# Tuning a minibinder against a bacterial HAD hydrolase

The target is a bacterial phosphoserine phosphatase-like hydrolase of HAD family IB, possibly a single domain of the full protein.

Target sequence: MNVYDFDKTIFDGDSTRKFFVYLIGKYPRLWRYFPMQAWFGLQFVLGCISKDEFKGKFYHFLRGVENIEEEVKNFWNGHESGIFHWYKAQQREDDVIVSASPEFLLEEICRRLGIRYLIASKVDKKTGTLLSKNCYGKEKVPRFLKEFKAEDVECFYSDSLSDTPLAKLAQKSFLVKKETLILWNVQDIEGK

Starting binder, 63 residues: FHPFDSEDPNDPFWRRFFRFFQKVFRFMWRLFEWRDRLGEYGPEIFDELERLWREALEEARKL

The predicted pose of the binder on its target:
Amino acid sequence: MNVYDFDKTIFDGDSTRKFFVYLIGKYPRLWRYFPMQAWFGLQFVLGCISKDEFKGKFYHFLRGVENIEEEVKNFWNGHESGIFHWYKAQQREDDVIVSASPEFLLEEICRRLGIRYLIASKVDKKTGTLLSKNCYGKEKVPRFLKEFKAEDVECFYSDSLSDTPLAKLAQKSFLVKKETLILWNVQDIEGK
Amino acid sequence: FHPFDSEDPNDPFWRRFFRFFQKVFRFMWRLFEWRDRLGEYGPEIFDELERLWREALEEARKL
Repeated sequence: MNVYDFDKTIFDGDSTRKFFVYLIGKYPRLWRYFPMQAWFGLQFVLGCISKDEFKGKFYHFLRGVENIEEEVKNFWNGHESGIFHWYKAQQREDDVIVSASPEFLLEEICRRLGIRYLIASKVDKKTGTLLSKNCYGKEKVPRFLKEFKAEDVECFYSDSLSDTPLAKLAQKSFLVKKETLILWNVQDIEGK
Repeated sequence: FHPFDSEDPNDPFWRRFFRFFQKVFRFMWRLFEWRDRLGEYGPEIFDELERLWREALEEARKL
């Protein structure tokens, strides 16, 4: 099968960022969560807290959303066009998405595209609590291997070198920049 | 107390504040990406961060 990251790989941008901006534009009261996000975001940038700690604080805004399922559907109604053409042109039934974005957010777009297999960060959609480790970097590997075999990974696609651990399982890997795919190999990375 | 009606997404002050917020948030998110992916960006990331910050300041002047 082929394995893909989601944000900035098959989707044009960051889905979590776009979702929050969408919600604030519709529900001005949600801006009240921004000062806390900014404070903990600064602590993350300064190295005072982990990415997982920051994400847990960032997701706190979900407590202010009454019908999260409806808002996720409305969000994708306006953003489904952000899926890159190159992905749609090569999509297969056995494709696997492995993403750090919230599972509840990505489930809807996967359903619309006919993507059966999603491995993502488990976030409580009512409270914003991380229910598992953030599905990021090296943590993607044990999450993937719970359900799939490394030898079955044909091609891997991502926009970020943080996905190198998962990319090493694939027979061939690509770095993605919008509609451009670049062969990803250890020699090119080391030759920087 | 809030300077705009928090139940009206079309409130004129809210619309100005939302544009300012979008620019600040885009700057902050880019800064988070830089920190998260340390070493993946060349010096051009700092020119982009400066541009995003100038855009946020420009919206702030309209408040």

The site combines a largely hydrophobic helical surface, including target W31, F34, F44 and V45, with a more polar region around target K8, K51 and the D159–S162 loop. The binder lays its first helix and the flanking loops across both.

Every structure and binding outcome here is computed rather than measured. Each trial mutates the best design so far, called the reference. Residues belong to the binder unless marked as the target's.

## Trial 1: R37V/E40R

Loop residue R37 forms a salt bridge with target D159, while E40 hydrogen-bonds to target S160 and the L161 backbone. Does this variant gain or lose affinity?

Result: It is predicted to lose a great deal. No reliable binding pose emerges, plausibly because valine cannot form the salt bridge and arginine cannot replace glutamate as a hydrogen-bond acceptor.

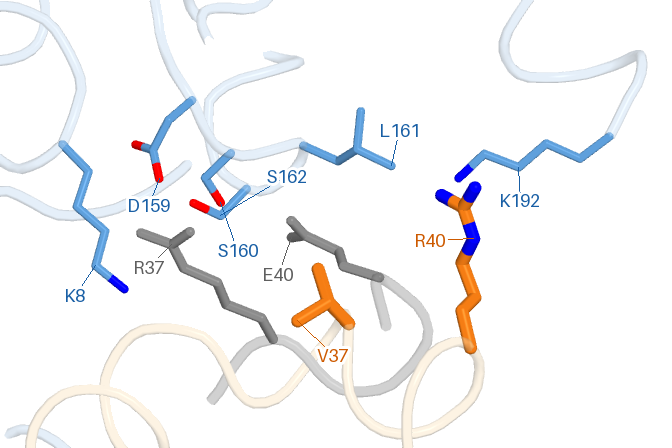
R37V/E40R overlaid on the reference pose near target K8 and D159–S162, with old side chains gray, new ones orange and target residues blue. The close-ups each come from a single predicted structure, whose polar contacts are dashed; a bond that most other predictions lack is treated as absent in the text.

## Trial 2: D8M/F17I/Q22M/R35M

Loop residue D8 grazes target P28. On the helix, F17 contacts target W31, Q22 meets target V21, and R35 lies against target F44 and V45, hydrogen-bonding to the latter's backbone. Which way does binding move?

Result: Sharply downward, in the prediction. The binder cannot be placed with confidence. Methionine cannot make R35's hydrogen bond, which may contribute, but any of the four mutations could be responsible.

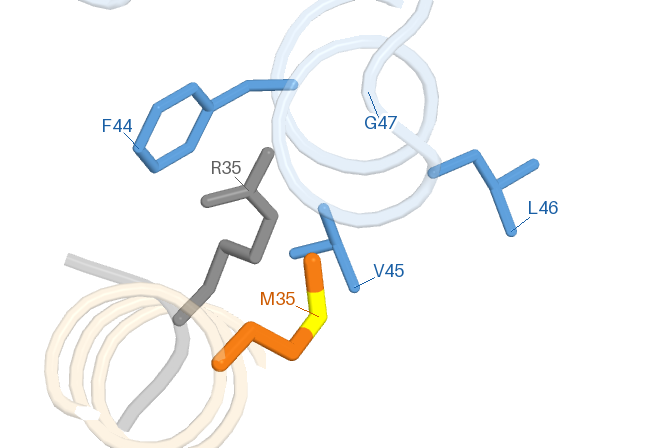
R35M overlaid on the reference pose beside target F44–G47.

## Trial 3: R35F/R37K

R35 bonds to the backbone of target V45, and R37 pairs with target D159. Is the binder likely to be stickier with both replaced?

Result: No, it is predicted to be far less sticky, with no convincing pose. Keeping bulk at 35 and charge at 37 apparently falls short, perhaps because arginine's reach and hydrogen bonding matter.

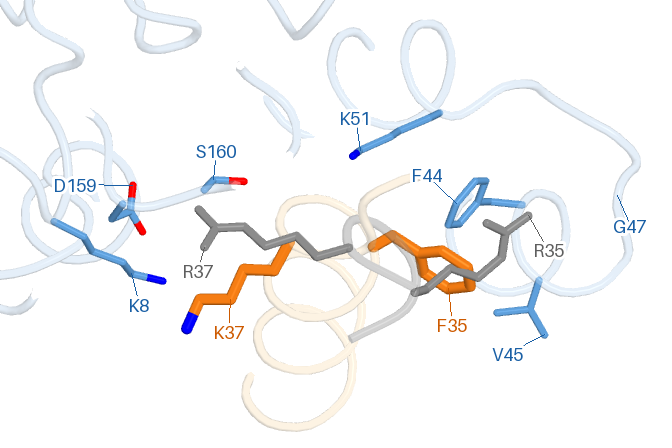
R35F/R37K with target K8, F44, V45 and D159.

## Trial 4: F21P/R37L

Mid-helix F21 rests against target F20, I24 and F34, while R37 reaches target D159 and S160. Is affinity gained or lost?

Result: Predicted affinity falls steeply, and the pose is uncertain. Proline tends to disrupt helices and leucine cannot pair with aspartate, so either could be at fault.

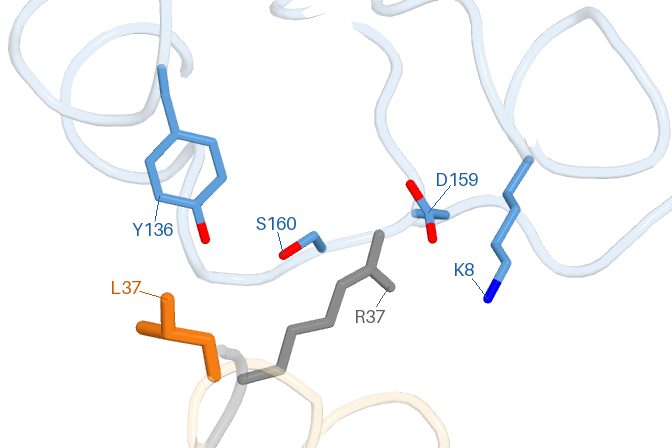
R37L overlaid on the reference pose near target K8, Y136, D159 and S160.

## Trial 5: R26Y/F32I/R35K/E40N

R26 sits near the like-charged target R17, and F32 covers target G41, V45 and F54. R35 and E40 bond to the target backbone at V45 and L161, respectively. In what direction, if any, does binding shift?

Result: Far downward, as modelled, leaving no dependable pose. Shorter side chains at 35 and 40 may miss their backbone partners, though the individual effects cannot be separated.

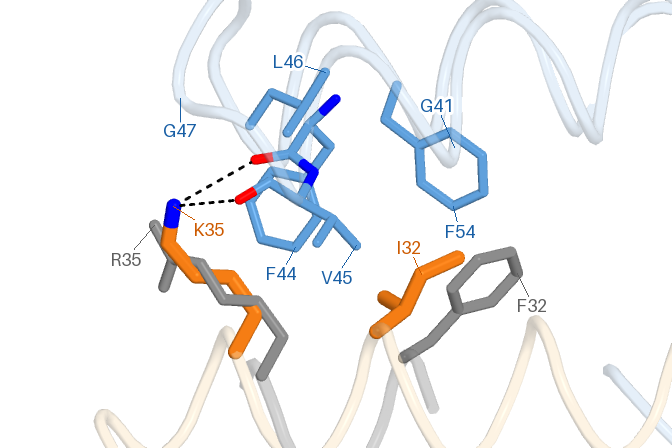
F32I/R35K with target G41, F44, V45 and F54.

## Trial 6: F13K/L38R

Neither helix residue F13 nor loop residue L38 makes a lasting contact with the target. Are positive charges here likely to make the binder stickier?

Result: Yes, it is predicted to be stickier, and this variant becomes the reference. Neither new side chain engages the target steadily. Elsewhere, R35 adds a hydrogen bond to the backbone of target F44, and S6 loses contact with target R29. These changes do not clearly explain the gain.

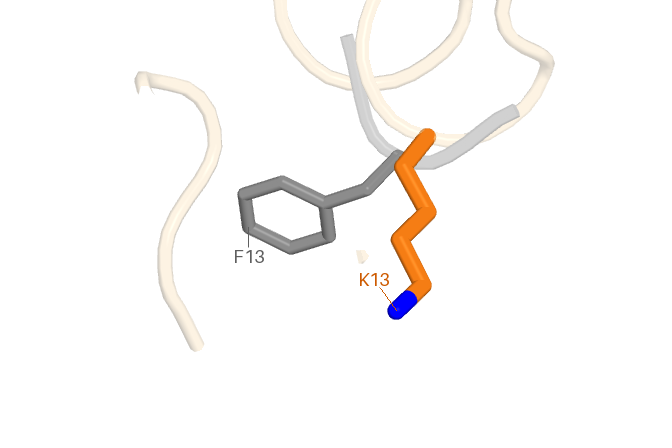
F13K, with no target residue near enough to draw.

## Trial 7: S6P/F32I

Loop residue S6 only brushes target P28, while F32 sits on target G41, V45 and F54. Does affinity rise or fall?

Result: Predicted affinity rises, and both mutations carry forward. P6 nestles against target R29, and their backbones hydrogen-bond. I32 contacts target G41, F44 and F54, while R35 gives up its bond to target F44. Proline may steady the loop, and isoleucine seems to suit this hydrophobic patch, suggesting that F32I alone does not explain trial 5.

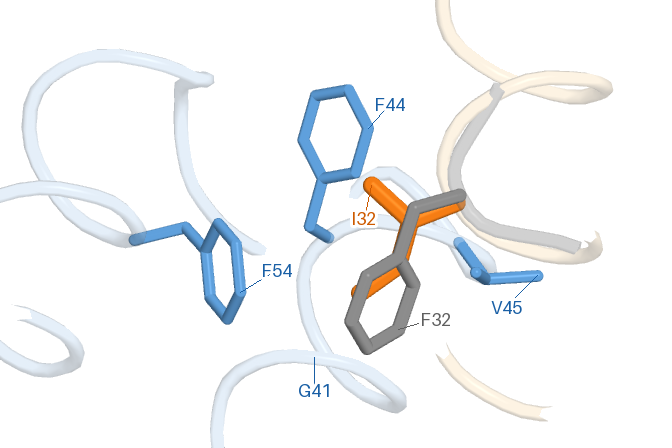
F32I among target G41, F44, V45 and F54.

## Trial 8: F18M/E33D/R35E/R37K

F18 touches target V21, I24 and G25, and R35 bonds to the backbone of target V45. E33 and R37 form salt bridges with target K8 and D159, respectively. Where does binding go?

Result: Steeply downward in the prediction. M18 preserves the packing and D33 the salt bridge. However, E35 loses the backbone bond, and K37 loses target D159 while staying near the positive target K8. Those polar losses are the likeliest cause.

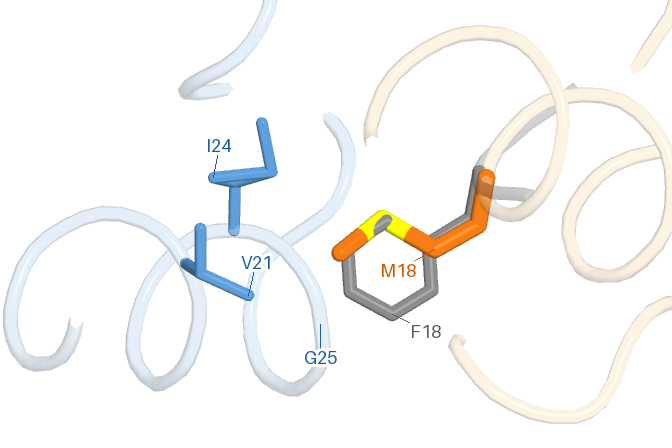
F18M beside target V21, I24 and G25.

## Trial 9: E33D/R35K/D36A/E40D

E33 pairs with target K8, and R35 bonds to target V45. D36 pairs with target K51 and hydrogen-bonds to target Y136, while E40 grips target S160–S162. Is this variant likely to be stickier?

Result: No, it is expected to be much less sticky. D33 keeps its partner, but K35 loses the backbone bond, A36 loses the salt bridge, and D40 holds less of the target loop. The pose shifts, costing contacts at P6 and P9. Shortening several polar anchors together probably loosens the fit.

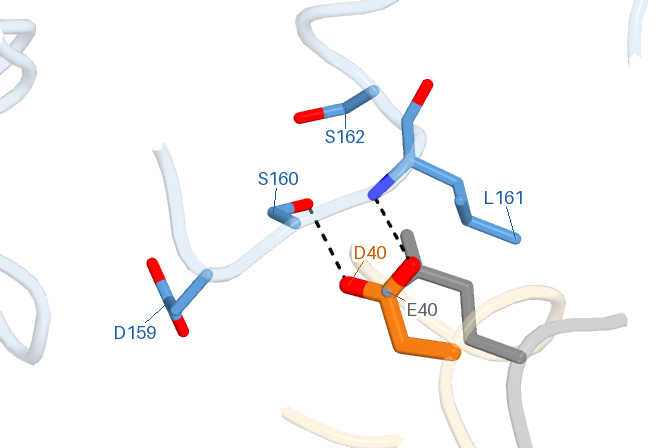
E40D beside target D159–S162.

## Trial 10: M28L/E33D

On the helix, M28 lies against target F34 and A38. E33 pairs with target K8 but sits near the negative target D14. Does the variant gain or lose affinity?

Result: Neither; predicted affinity is about the same, and the reference stays. L28 touches the same residues, D33 keeps the salt bridge while avoiding target D14, and R37 adds a hydrogen bond to target S160. Both swaps appear tolerated, which points away from E33D as the problem in trials 8 and 9.

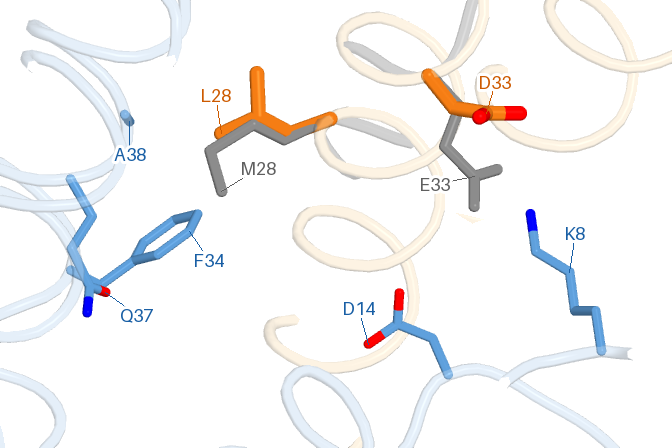
M28L/E33D with target K8, D14, F34 and A38.

## Trial 11: F21V/F25N/M28L/E33D

The previous pair returns with two more helix mutations. F21 touches target I24 and F34, and F25 spreads across target R17, F20, V21, F34 and F58. Which way does binding move?

Result: Upward, as computed, and all four mutations join the reference. Binder V21 and N25 touch only target F34, but L28 now reaches target L42, and D33 pairs with both target K8 and R17. W29 trades target D14 for F54, and W14 loses target I24.

Since M28L/E33D alone is neutral, the gain appears to need one or both smaller side chains. Removing the ring at 25 may free target R17 to meet D33.

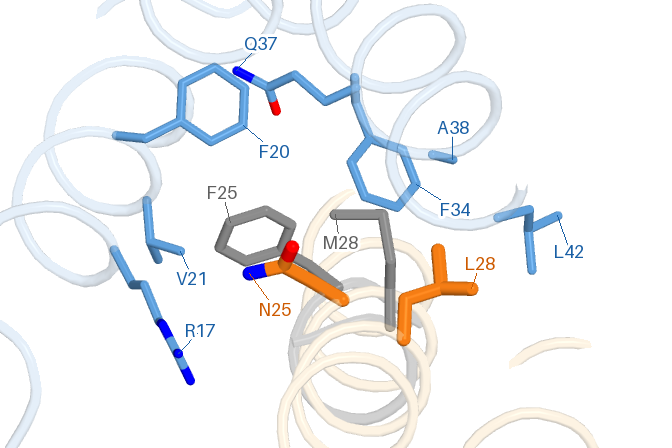
F25N/M28L with target R17, F34, A38 and L42.

## Trial 12: L31Y/D33S

L31 leans on target V45, and D33 bridges target K8 and R17. Is a stickier binder likely?

Result: No, it is predicted to be far less sticky, and its placement is unreliable. Serine removes the charge behind those salt bridges, and tyrosine may be too bulky. Either could explain the drop.

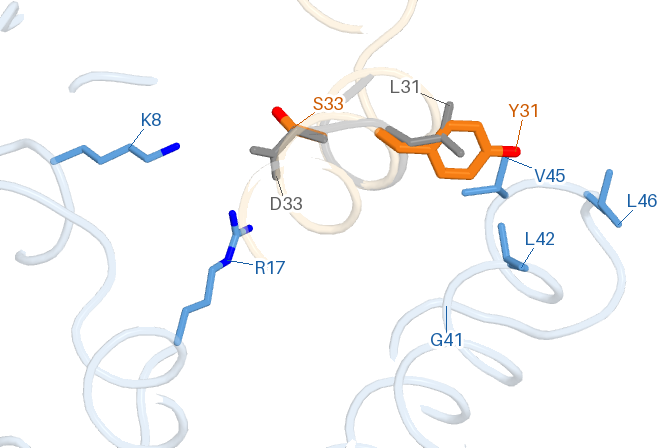
L31Y/D33S overlaid on the reference pose near target K8, R17, L42 and V45.

## Trial 13: V24M/W29V/L31W/D33E

V24 meets target F34, and W29 lies against target R17, F54 and F58. L31 touches target V45, while D33 pairs with target K8 and R17. Is affinity gained or lost?

Result: A large loss is predicted, with no trustworthy pose. Valine probably leaves a gap at 29, and the larger residues elsewhere may crowd the interface.

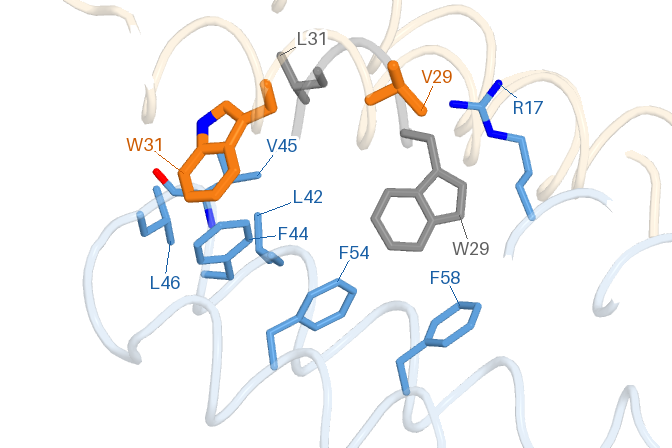
W29V/L31W with target R17, V45, F54 and F58.

## Trial 14: N25F/D33E

These mutations restore two starting residues. N25 touches only target F34, and D33 engages target K8 and R17. In what direction, if any, does binding move?

Result: Downward, in the model. F25 recovers its broad packing, but E33 loses target R17 and again sits near target D14, while W29 swaps target F54 for D14. The charge arrangement seems to be worth more here than the extra hydrophobic contact.

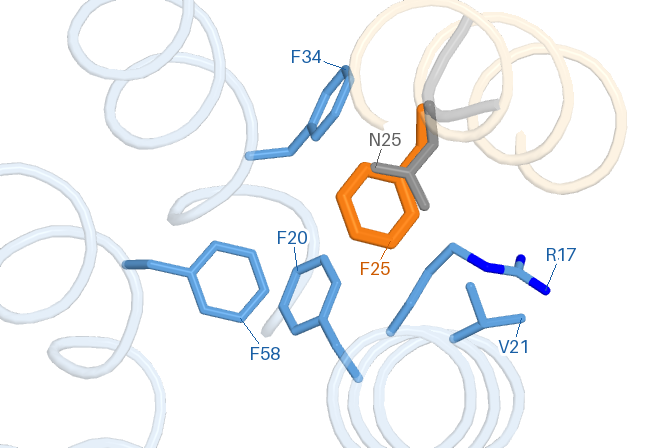
N25F among target R17, F20, V21, F34 and F58.

## Trial 15: E7Q/W14R/R35M/E40I

E7 skims target R29, and W14 rests on target P28 and W31. R35 and E40 bond to the target backbone at V45 and L161. Is this variant likely to be stickier?

Result: No, predicted binding is far weaker, and no clear pose emerges. Methionine and isoleucine cannot supply those hydrogen bonds, and arginine may be a poor substitute for tryptophan on a hydrophobic surface.

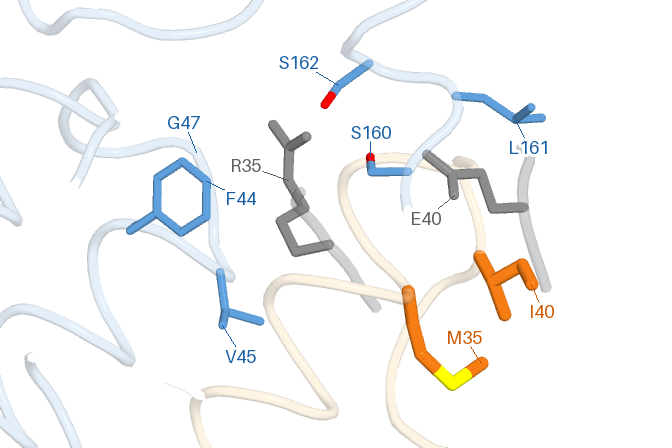
R35M/E40I overlaid on the reference pose near target F44, V45 and S160–S162.

## The final design: S6P/F13K/F21V/F25N/M28L/F32I/E33D/L38R

The best design comes from trial 11 and inherits the mutations of trials 6 and 7. It is predicted to bind far better than the start, with a confidently modelled interface.

Final sequence: FHPFDPEDPNDPKWRRFFRFVQKVNRFLWRLIDWRDRRGEYGPEIFDELERLWREALEEARKL

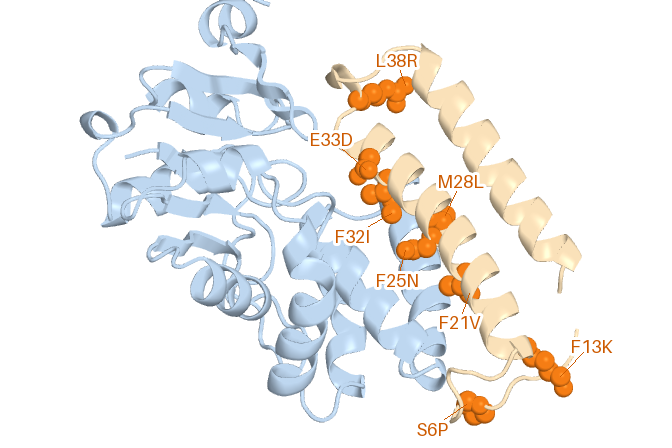
The final complex, with the target pale blue, the binder pale orange and the mutated side chains as orange spheres.

## What this target wants

The predictions favor a hydrophobic helix face: W14 and F17 on target W31, F18 on target V21 and I24, L28 on target F34, A38 and L42, and W29, L31 and I32 across target F44, V45, F54 and F58. More bulk is not always preferred, since smaller residues at 21 and 25 do well alongside an aspartate at 33 that pairs with target K8 and R17.

They also favor keeping the polar anchors: arginine at 35 for the backbone of target V45, aspartate at 36 for target K51, arginine at 37 for target D159, and glutamate at 40 for target S160 and L161. Every variant altering these fares far worse, even with charge preserved, although none is tested alone. Also best avoided, on similarly combined evidence, are a mid-helix proline, large aromatics at 31, an uncharged residue at 33, and the loss of tryptophan at 14 or 29.